A minibinder against a Flavobacterium DMP19 domain protein

The target is the DNA mimic protein DMP19 C-terminal domain-containing protein from Flavobacterium.

Target sequence: MKFDKIIVSESAFNSEDTNAILNSNIAVINLLREEGVSDEDIHPDSLISYYLDYYTSNINTDGFAKFVYHSQWTDDLNEILEEGFEKVGSQAHLDYFRMQTEKIDSLTRKEFDGFMNQEFGKSPVKQKIDDDTYFEIPEALVALNAQWLRNHPDLKVLSIEDMYAELEKFIGRKIER

Starting binder: MIIIKEEVEPPPDIIFPLIKIGDKYYYARVNVFENTLEVYGEESGKRYVILLSEDLSPEEALEILKEIIKEEEEEEE

Predicted complex (target, then binder):
């Protein structure tokens, strides 16, 4: 049985900080995972928001190459991200991601494996795939992600106590506080 | 202001927003259940926790932890 809600705290929802609602959703996912809930039992749009933030944080830290290195460039995650760009309504981020996918697909197996198996930053591949035009995209992915969650039909804004109650009801046991 | 430092094994299947402090990578997470900013050094095995408030935003708390971590790394070198 899936947890069919996206729950966020009242303080996060009402915060002027765009990241707050994203952080609230991420905290719920992290708690569920710590309690042994598999991703298959977590709301799929909650996970999309989570992985969009993962993508953003990697690029903002050390570029697209860091995202590729850290995520291990899997088909499953890349499909989630493409769905995410569509759901938040950003053709520009989808186009950027597809352009970068073409760059990765153009690498030989030896080039790609060399990049993934060296210390990050040592391979010349990093310079081939880092592309700062990401930072020229006018719509900020963080803002689109947050707006998407705020308008989500499955979103519930709860007190912290009620968030625990919902999660404990789903898990079938008390969460240690 | 309360800052808790621990040496822990980082949980391998929890992925936080990634940050870089000096030459090392850290995971930073806001925990709304505890109202804290938590920073984990996967390479160092250290966990830093700072309590948030109306007078201490996550961004300000992160800058404080970055300075503490930078000083500790300089002393270890």
């Amino acid at each position: 049985m899936k947890f069919d809600k996206i729950i966020v705290s009242e303080s996060a929802f009402n915060s002027e900080d765009t990241n707050a609602i994203l952080n609230s959703n991420i905290a719920v996912i992290n708690l569920l995972r710590e309690e042994g809930v598999s991703d298959e039992d977590i709301h799929p749009d909650s996970l999309i928001s989570y992985y969009l933030d993962y993508y953003t944080s990697n690029i903002n830290t050390d570029g697209f190459a860091k995202f590729v290195y850290h995520s291990q460039w899997t088909d499953d995650l890349n499909e989630i991200l493409e769905e995410g760009f569509e759901k938040v309504g950003s053709q520009a981020h989808l186009d950027y991601f597809r352009m970068q996918t073409e760059k990765i697909d153009s690498l030989t197996r030896k080039e790609f494996d060399g990049f993934m198996n060296q210390e990050f930053g040592k391979s010349p591949v990093k310079q081939k795939i880092d592309d700062d035009t990401y930072f020229e995209i006018p719509e900020a992915l963080v803002a689109l992600n947050a707006q998407w969650l705020r308008n989500h039909p499955d979103l519930k804004v709860l007190s912290i106590e009620d968030m625990y109650a919902e999660l404990e009801k789903f898990i079938g046991r008390k969460i240690e506080r | 202001m309360i800052i808790i430092k621990e040496e822990v094994e980082p949980p391998p299947d929890i992925i936080f927003p990634l940050i870089k402090i000096g030459d090392k990578y850290y995971y930073a997470r806001v925990n709304v259940f505890e109202n804290t900013l938590e920073v984990y050094g996967e390479e160092s095995g250290k966990r830093y926790v700072i309590l948030l408030s109306e007078d201490l935003s996550p961004e300000e708390a992160l800058e404080i932890l970055k300075e503490i971590i930078k000083e500790e790394e300089e002393e270890e070198e």

Nothing here is measured; every structure and outcome is a computed prediction.

1. With binder Ile15 to Met and Val32 to Trp, predicted binding weakens sharply. Both are loop residues: Ile15 grazes target Tyr54, and Val32 rests against target Ser24 and Ile160. Tryptophan may be too bulky there, but the variant cannot be placed reliably, and neither replacement is isolated.

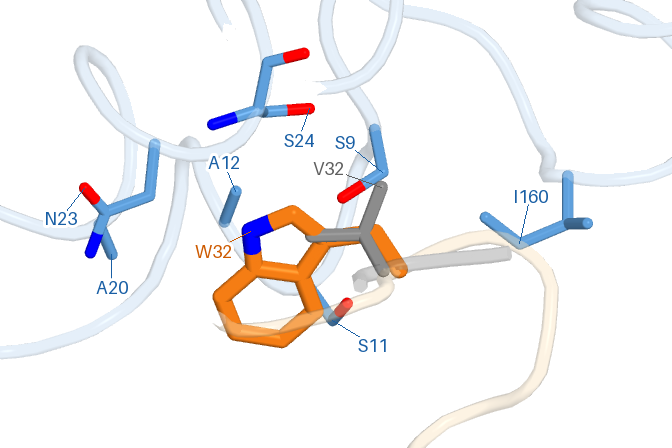
Binder Val32 to Trp near target Ser24 and Ile160, with the old side chain gray, the new orange and target residues blue. Only one of the repeated predictions is pictured each time, with dashes for its possible hydrogen bonds; the text follows the consensus of the predictions, so the two can differ.

2. Against the running best, still the starting design, Glu34 to Phe and Glu59 to Asp are predicted to leave a far poorer binder. Loop residue Glu34 originally brushes target Tyr164, while helical Glu59 lies near target Asp17, a pairing of like charges that aspartate would preserve. No dependable complex emerges, and these contacts do not explain the loss.

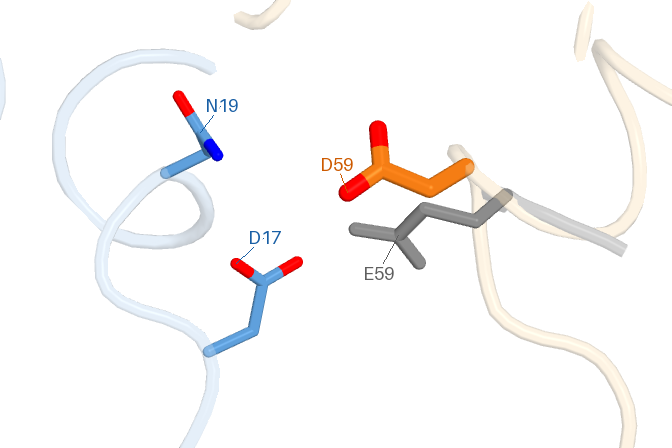
Binder Glu59 to Asp, overlaid on the earlier pose, near target Asp17 and Asn19.

3. The variant with Phe33 to His and Glu59 to Pro is modelled as a much weaker binder, with no clear binding position. Loop residue Phe33 normally nestles among target Ala27, Val28, Leu31, Met163, Tyr164 and Leu167. Polar histidine probably suits this hydrophobic pocket poorly, and proline could also disturb the binder's helix.

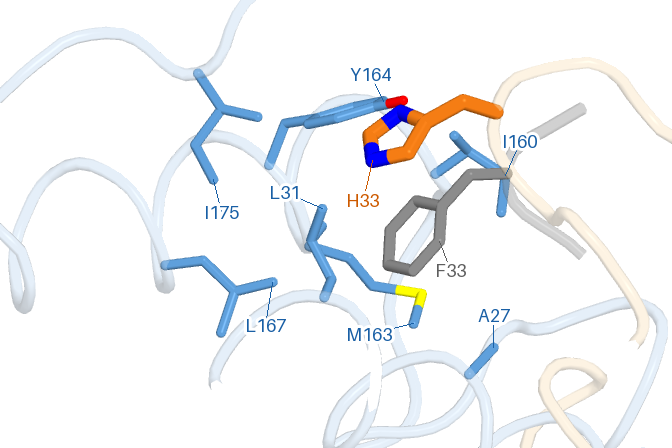
Binder Phe33 to His, overlaid on the earlier pose, near target Leu31, Met163 and Tyr164.

4. The predicted verdict on Ile19 to Met and Tyr25 to Val is greatly worsened binding. Ile19, on the binder's second strand, only skims target Thr61; Tyr25, on the third, lies against target Thr61 and Lys66 and hydrogen-bonds to Asp62. The variant's placement is uncertain, but valine's short reach and lack of a hydroxyl may contribute.

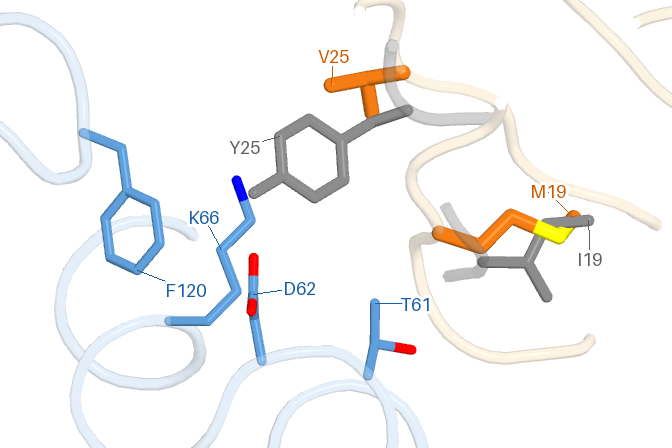
Binder Tyr25 to Val and Ile19 to Met, overlaid on the earlier pose, near target Thr61, Asp62 and Lys66.

5. Given Phe16 to Ile and Arg29 to Val, expected binding is greatly diminished, and no convincing complex forms. Loop residue Phe16 has no consistent target contact, whereas third-strand Arg29 forms a salt bridge with target Glu34. Valine cannot keep that bridge, though an altered loop shape could equally be responsible.

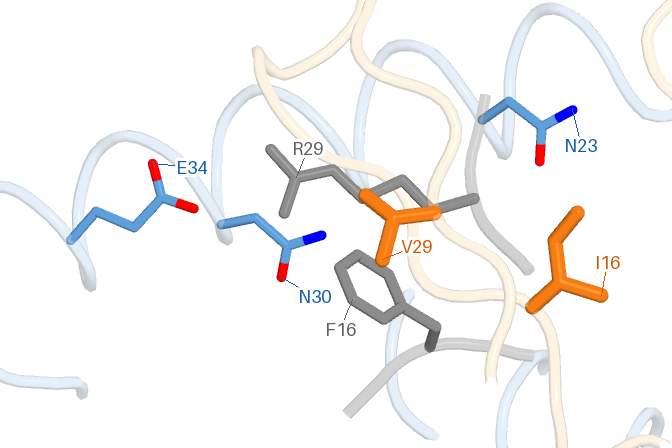
Binder Phe16 to Ile and Arg29 to Val, overlaid on the earlier pose, near target Asn23, Asn30 and Glu34.

6. With Ile15 to Leu and Phe33 to His, computed binding falls steeply, leaving the binder's position unresolved. Leucine is a conservative change at a light contact with target Tyr54. Histidine in the hydrophobic pocket now features in two large losses, which casts suspicion on it without isolating it.

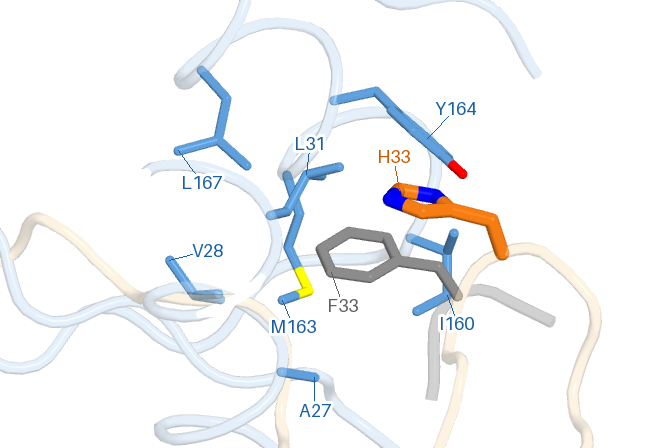
Binder Phe33 to His, overlaid on the earlier pose, near target Ala27, Val28 and Leu167.

7. Against the running best, Tyr25 to Asp and Phe33 to Leu are predicted to make a much poorer binder. There is no trustworthy pose, but aspartate would bring negative charge toward target Asp62, where tyrosine makes a hydrogen bond. Leucine stays hydrophobic yet may underfill the pocket.

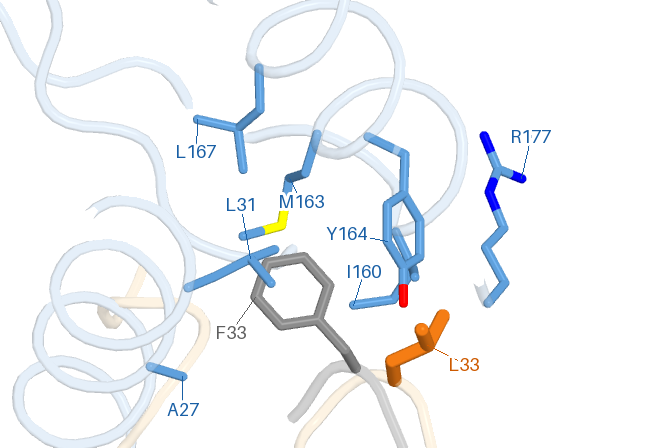
Binder Phe33 to Leu, overlaid on the earlier pose, near target Leu31, Met163 and Leu167.

8. The variant carrying Tyr25 to Lys and Val32 to Phe is a far weaker binder in the prediction, with no settled placement. Lysine could pair with target Asp62 but lacks the ring that lies on target Thr61 and Lys66. Phenylalanine, like tryptophan, may crowd target Ser24 and Ile160.

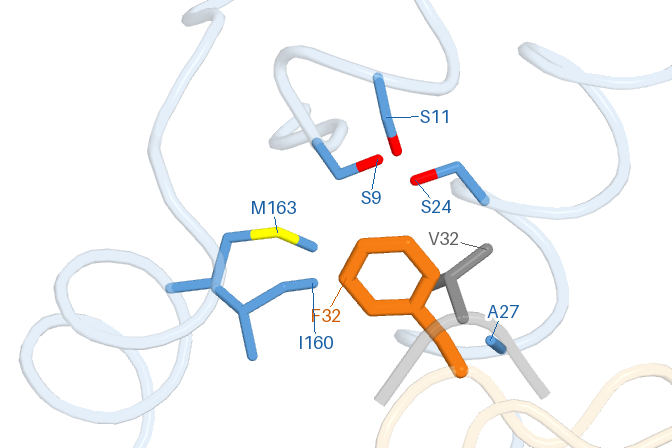
Binder Val32 to Phe, overlaid on the earlier pose, near target Ser24 and Ile160.

9. For Phe33 to Met and Glu59 to Arg, the computed verdict is much worse binding, again without a reliable complex. Arginine would remove the like-charge pairing with target Asp17, but any benefit is outweighed. Flexible methionine may fill the hydrophobic pocket less well than a flat ring.

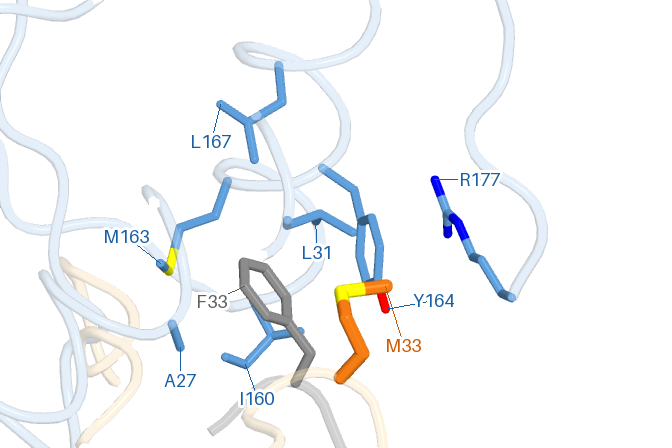
Binder Phe33 to Met, overlaid on the earlier pose, near target Leu31, Met163 and Tyr164.

10. Given Asp13 to Asn and Glu34 to Lys, binding is expected to improve. In the binder's loops, Asn13 settles against target Arg33, which aspartate only grazes, and Lys34 trades a faint contact with target Tyr164 for faint ones with Glu176 and Arg177. Closer packing or reduced negative charge could explain the gain. Both replacements enter the running best.

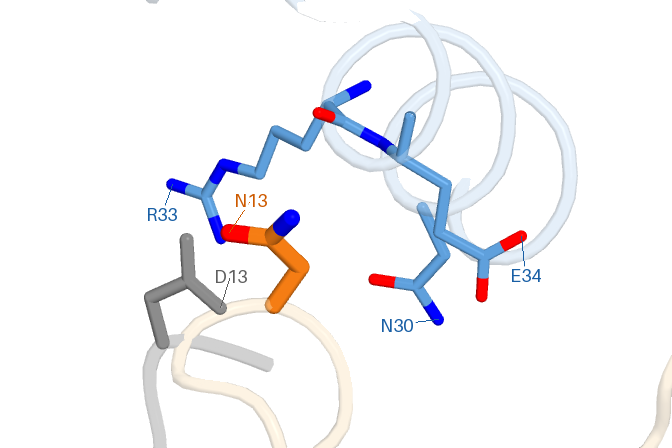
Binder Asp13 to Asn near target Asn30, Arg33 and Glu34.

11. With Ile14 to Gln and Arg29 to Tyr, predicted binding improves greatly. Loop residue Ile14 merely brushes target Asn30 and Glu34; glutamine lies against Asn30 and hydrogen-bonds to its backbone. Tyr29 gives up the salt bridge to cover nonpolar target Ile26 and Ala27. Backbone hydrogen bonds also appear from binder Asn13 to target Arg33 and binder Ile15 to target Asn30, suggesting a better seated loop. The replacements share the credit, and both carry forward.

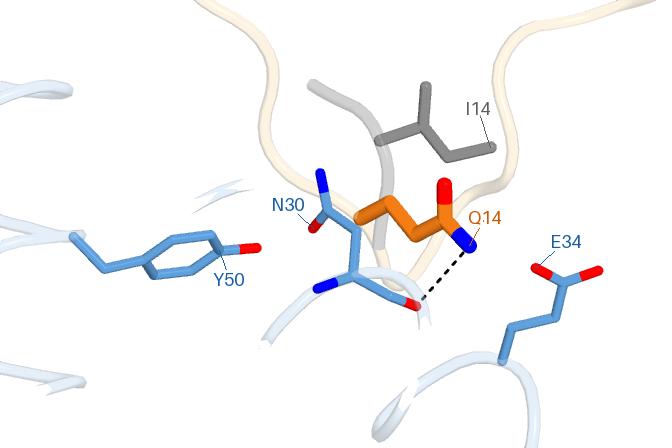
Binder Ile14 to Gln near target Asn30, Glu34 and Tyr50.

12. Against the new running best, Val32 to Ile and Gly45 to Asn are predicted to leave binding about the same. Isoleucine keeps valine's contacts and also reaches target Ala27 and Met163, while binder loop position 45 makes no lasting contact either way. The extra packing brings no evident gain, and neither replacement is kept.

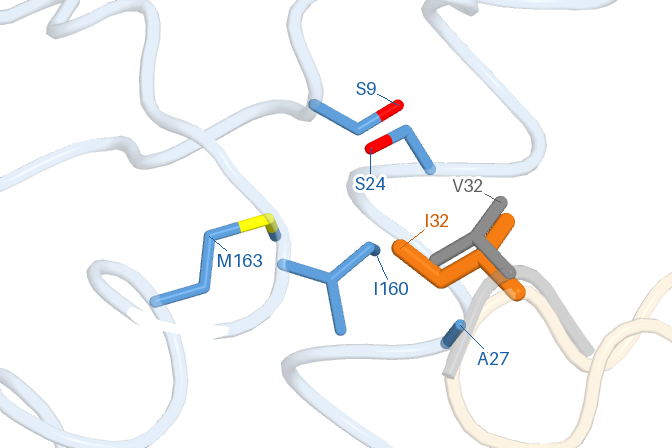
Binder Val32 to Ile near target Ser24, Ala27, Ile160 and Met163.

13. The variant with Gln14 to Leu and Tyr29 to Trp is computed to be a much weaker binder. Leucine touches target Asn30, Arg33 and Glu34 but cannot make glutamine's hydrogen bond. Tryptophan meets target Ala27 and Asn30, leaving Ile26. Binder Phe16 gains contact with target Asn30, but Ile15 loses its backbone bond there. Added packing apparently cannot substitute for these polar links.

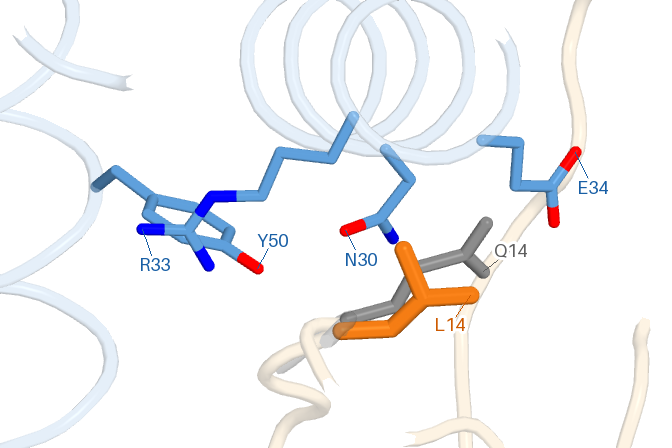
Binder Gln14 to Leu near target Asn30, Arg33 and Glu34.

14. The modelled verdict on Ile19 to Leu and Lys34 to Glu is severely worsened binding. Binder position 19 still just skims target Thr61, while position 34 loses its slight contact with target Arg177. The binder shifts, and its Tyr29 leaves target Ile26. Restored negative charge near target Glu176 or altered strand packing might be responsible; such faint contacts explain little.

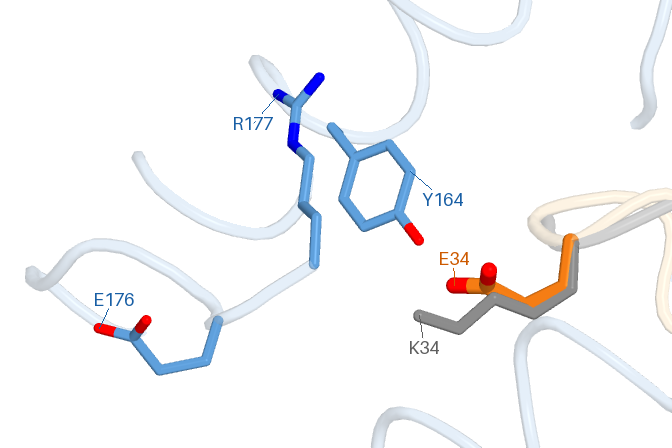
Binder Lys34 to Glu near target Tyr164, Glu176 and Arg177.

15. Given Gln14 to Phe and Tyr25 to His, expected binding is much diminished. Phenylalanine lies on target Asn30 and Glu34 without a hydrogen bond, and binder Ile15 again loses its bond to Asn30. Histidine still bonds to target Asp62 and touches Lys66 but no longer covers Thr61. Either loss could matter, despite new packing by binder Leu18 and Lys20.

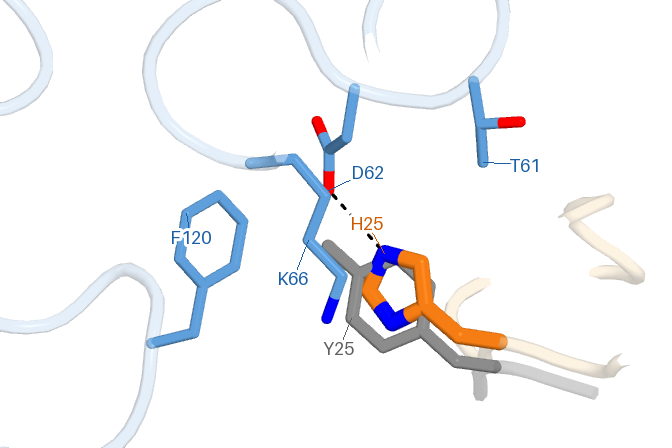
Binder Tyr25 to His near target Thr61, Asp62 and Lys66.

16. With Tyr25 to Arg and Tyr29 to Asn, modelled binding weakens greatly. Arginine forms a salt bridge with target Asp62 but gives up tyrosine's packing, and asparagine scarcely reaches target Ile26 and Asn30. Binder Ile15 also loses its bond to Asn30. A new charge pair seems poor compensation for the aromatic surfaces.

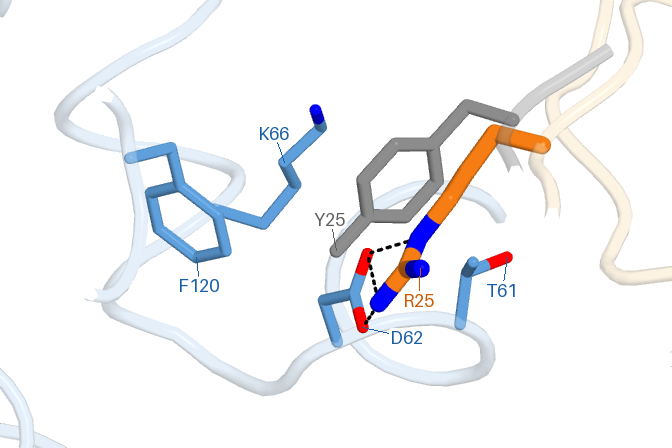
Binder Tyr25 to Arg near target Thr61, Asp62 and Lys66.

17. Against the running best, Ile15 to Leu and Tyr29 to Gln are predicted to give a poorer binder. Leucine retains the packing against target Tyr50, Tyr51 and Tyr54 and the backbone bond to Tyr50, but loses the one to Asn30. Gln29 hydrogen-bonds to target Asn30 instead of covering Ile26 and Ala27, so lost nonpolar contact may also contribute.

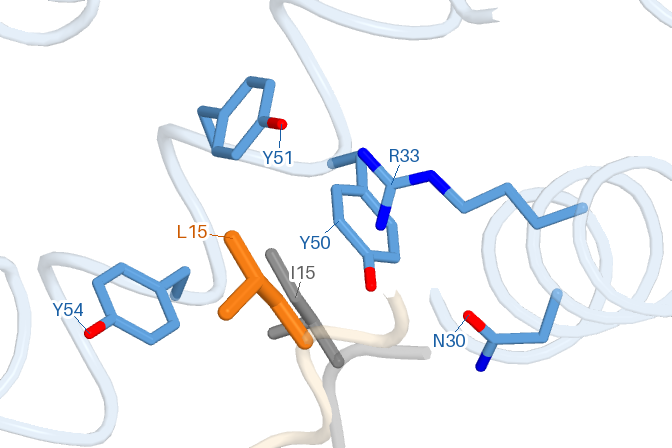
Binder Ile15 to Leu near target Asn30, Tyr50, Tyr51 and Tyr54.

18. The variant with Pro17 to Arg and Val32 to Ile is predicted to bind about as well as the running best. Loop residue Pro17 lightly touches target Ile26, Asp53 and Ser57; arginine hydrogen-bonds to target Asn19 and Asn23, lies against Ser57 and forms a salt bridge with Asp53. Ile32 again extends to target Ala27 and Met163. The cost of desolvating and ordering arginine may offset its contacts, and neither replacement is kept.

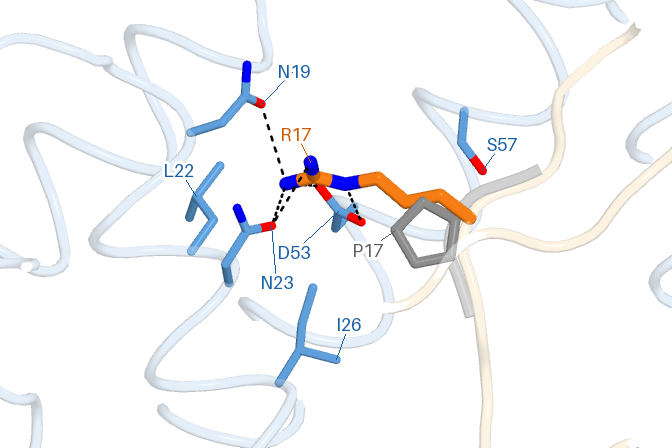
Binder Pro17 to Arg near target Asn19, Asn23, Asp53 and Ser57.

The best design overall is variant 11, carrying Asp13 to Asn, Ile14 to Gln, Arg29 to Tyr and Glu34 to Lys. Its interface is modelled with confidence, and its predicted binding is far better than the starting design's.

Final binder: MIIIKEEVEPPPNQIFPLIKIGDKYYYAYVNVFKNTLEVYGEESGKRYVILLSEDLSPEEALEILKEIIKEEEEEEE

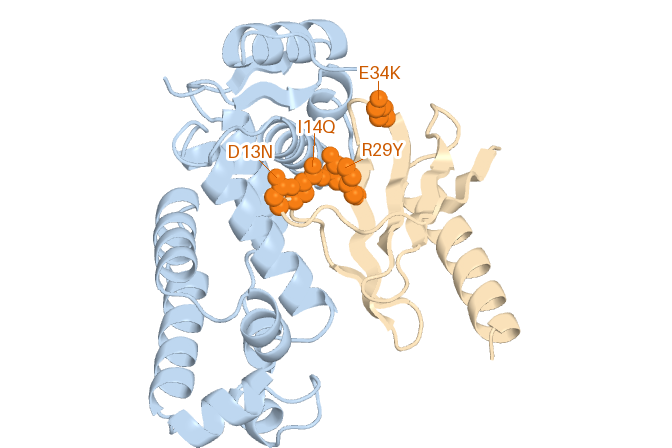
The final complex, with the target pale blue, the binder pale orange and side chains that differ from the start as orange spheres.

The predictions favor hydrophobic packing supported by well-placed hydrogen bonds, although paired replacements make each individual preference an inference. They favor phenylalanine at binder position 33, in the pocket around target Leu31, Met163 and Tyr164, with valine or isoleucine at binder position 32. Tyrosine suits position 29, over target Ile26 and Ala27, and position 25, where it combines packing with a bond to target Asp62. Binder Asn13, Gln14 and Ile15 tie their loop to target Arg33, Asn30 and Tyr50, and lysine appears preferable to glutamate at binder position 34.

Other contacts are never varied: binder Leu18 makes backbone bonds to target Ser57 and Thr61, Lys20 pairs with target Asp62, Tyr27 bonds to target His70, and Val30 rests on target Asn23.

The predictions disfavor large rings at binder position 32, nonpolar residues at 14, and the replacements tried for Phe33, Tyr25 and Tyr29. Every variant seen to lose the backbone bond from binder Ile15 to target Asn30 is predicted to bind worse, and extra contacts alone promise no gain.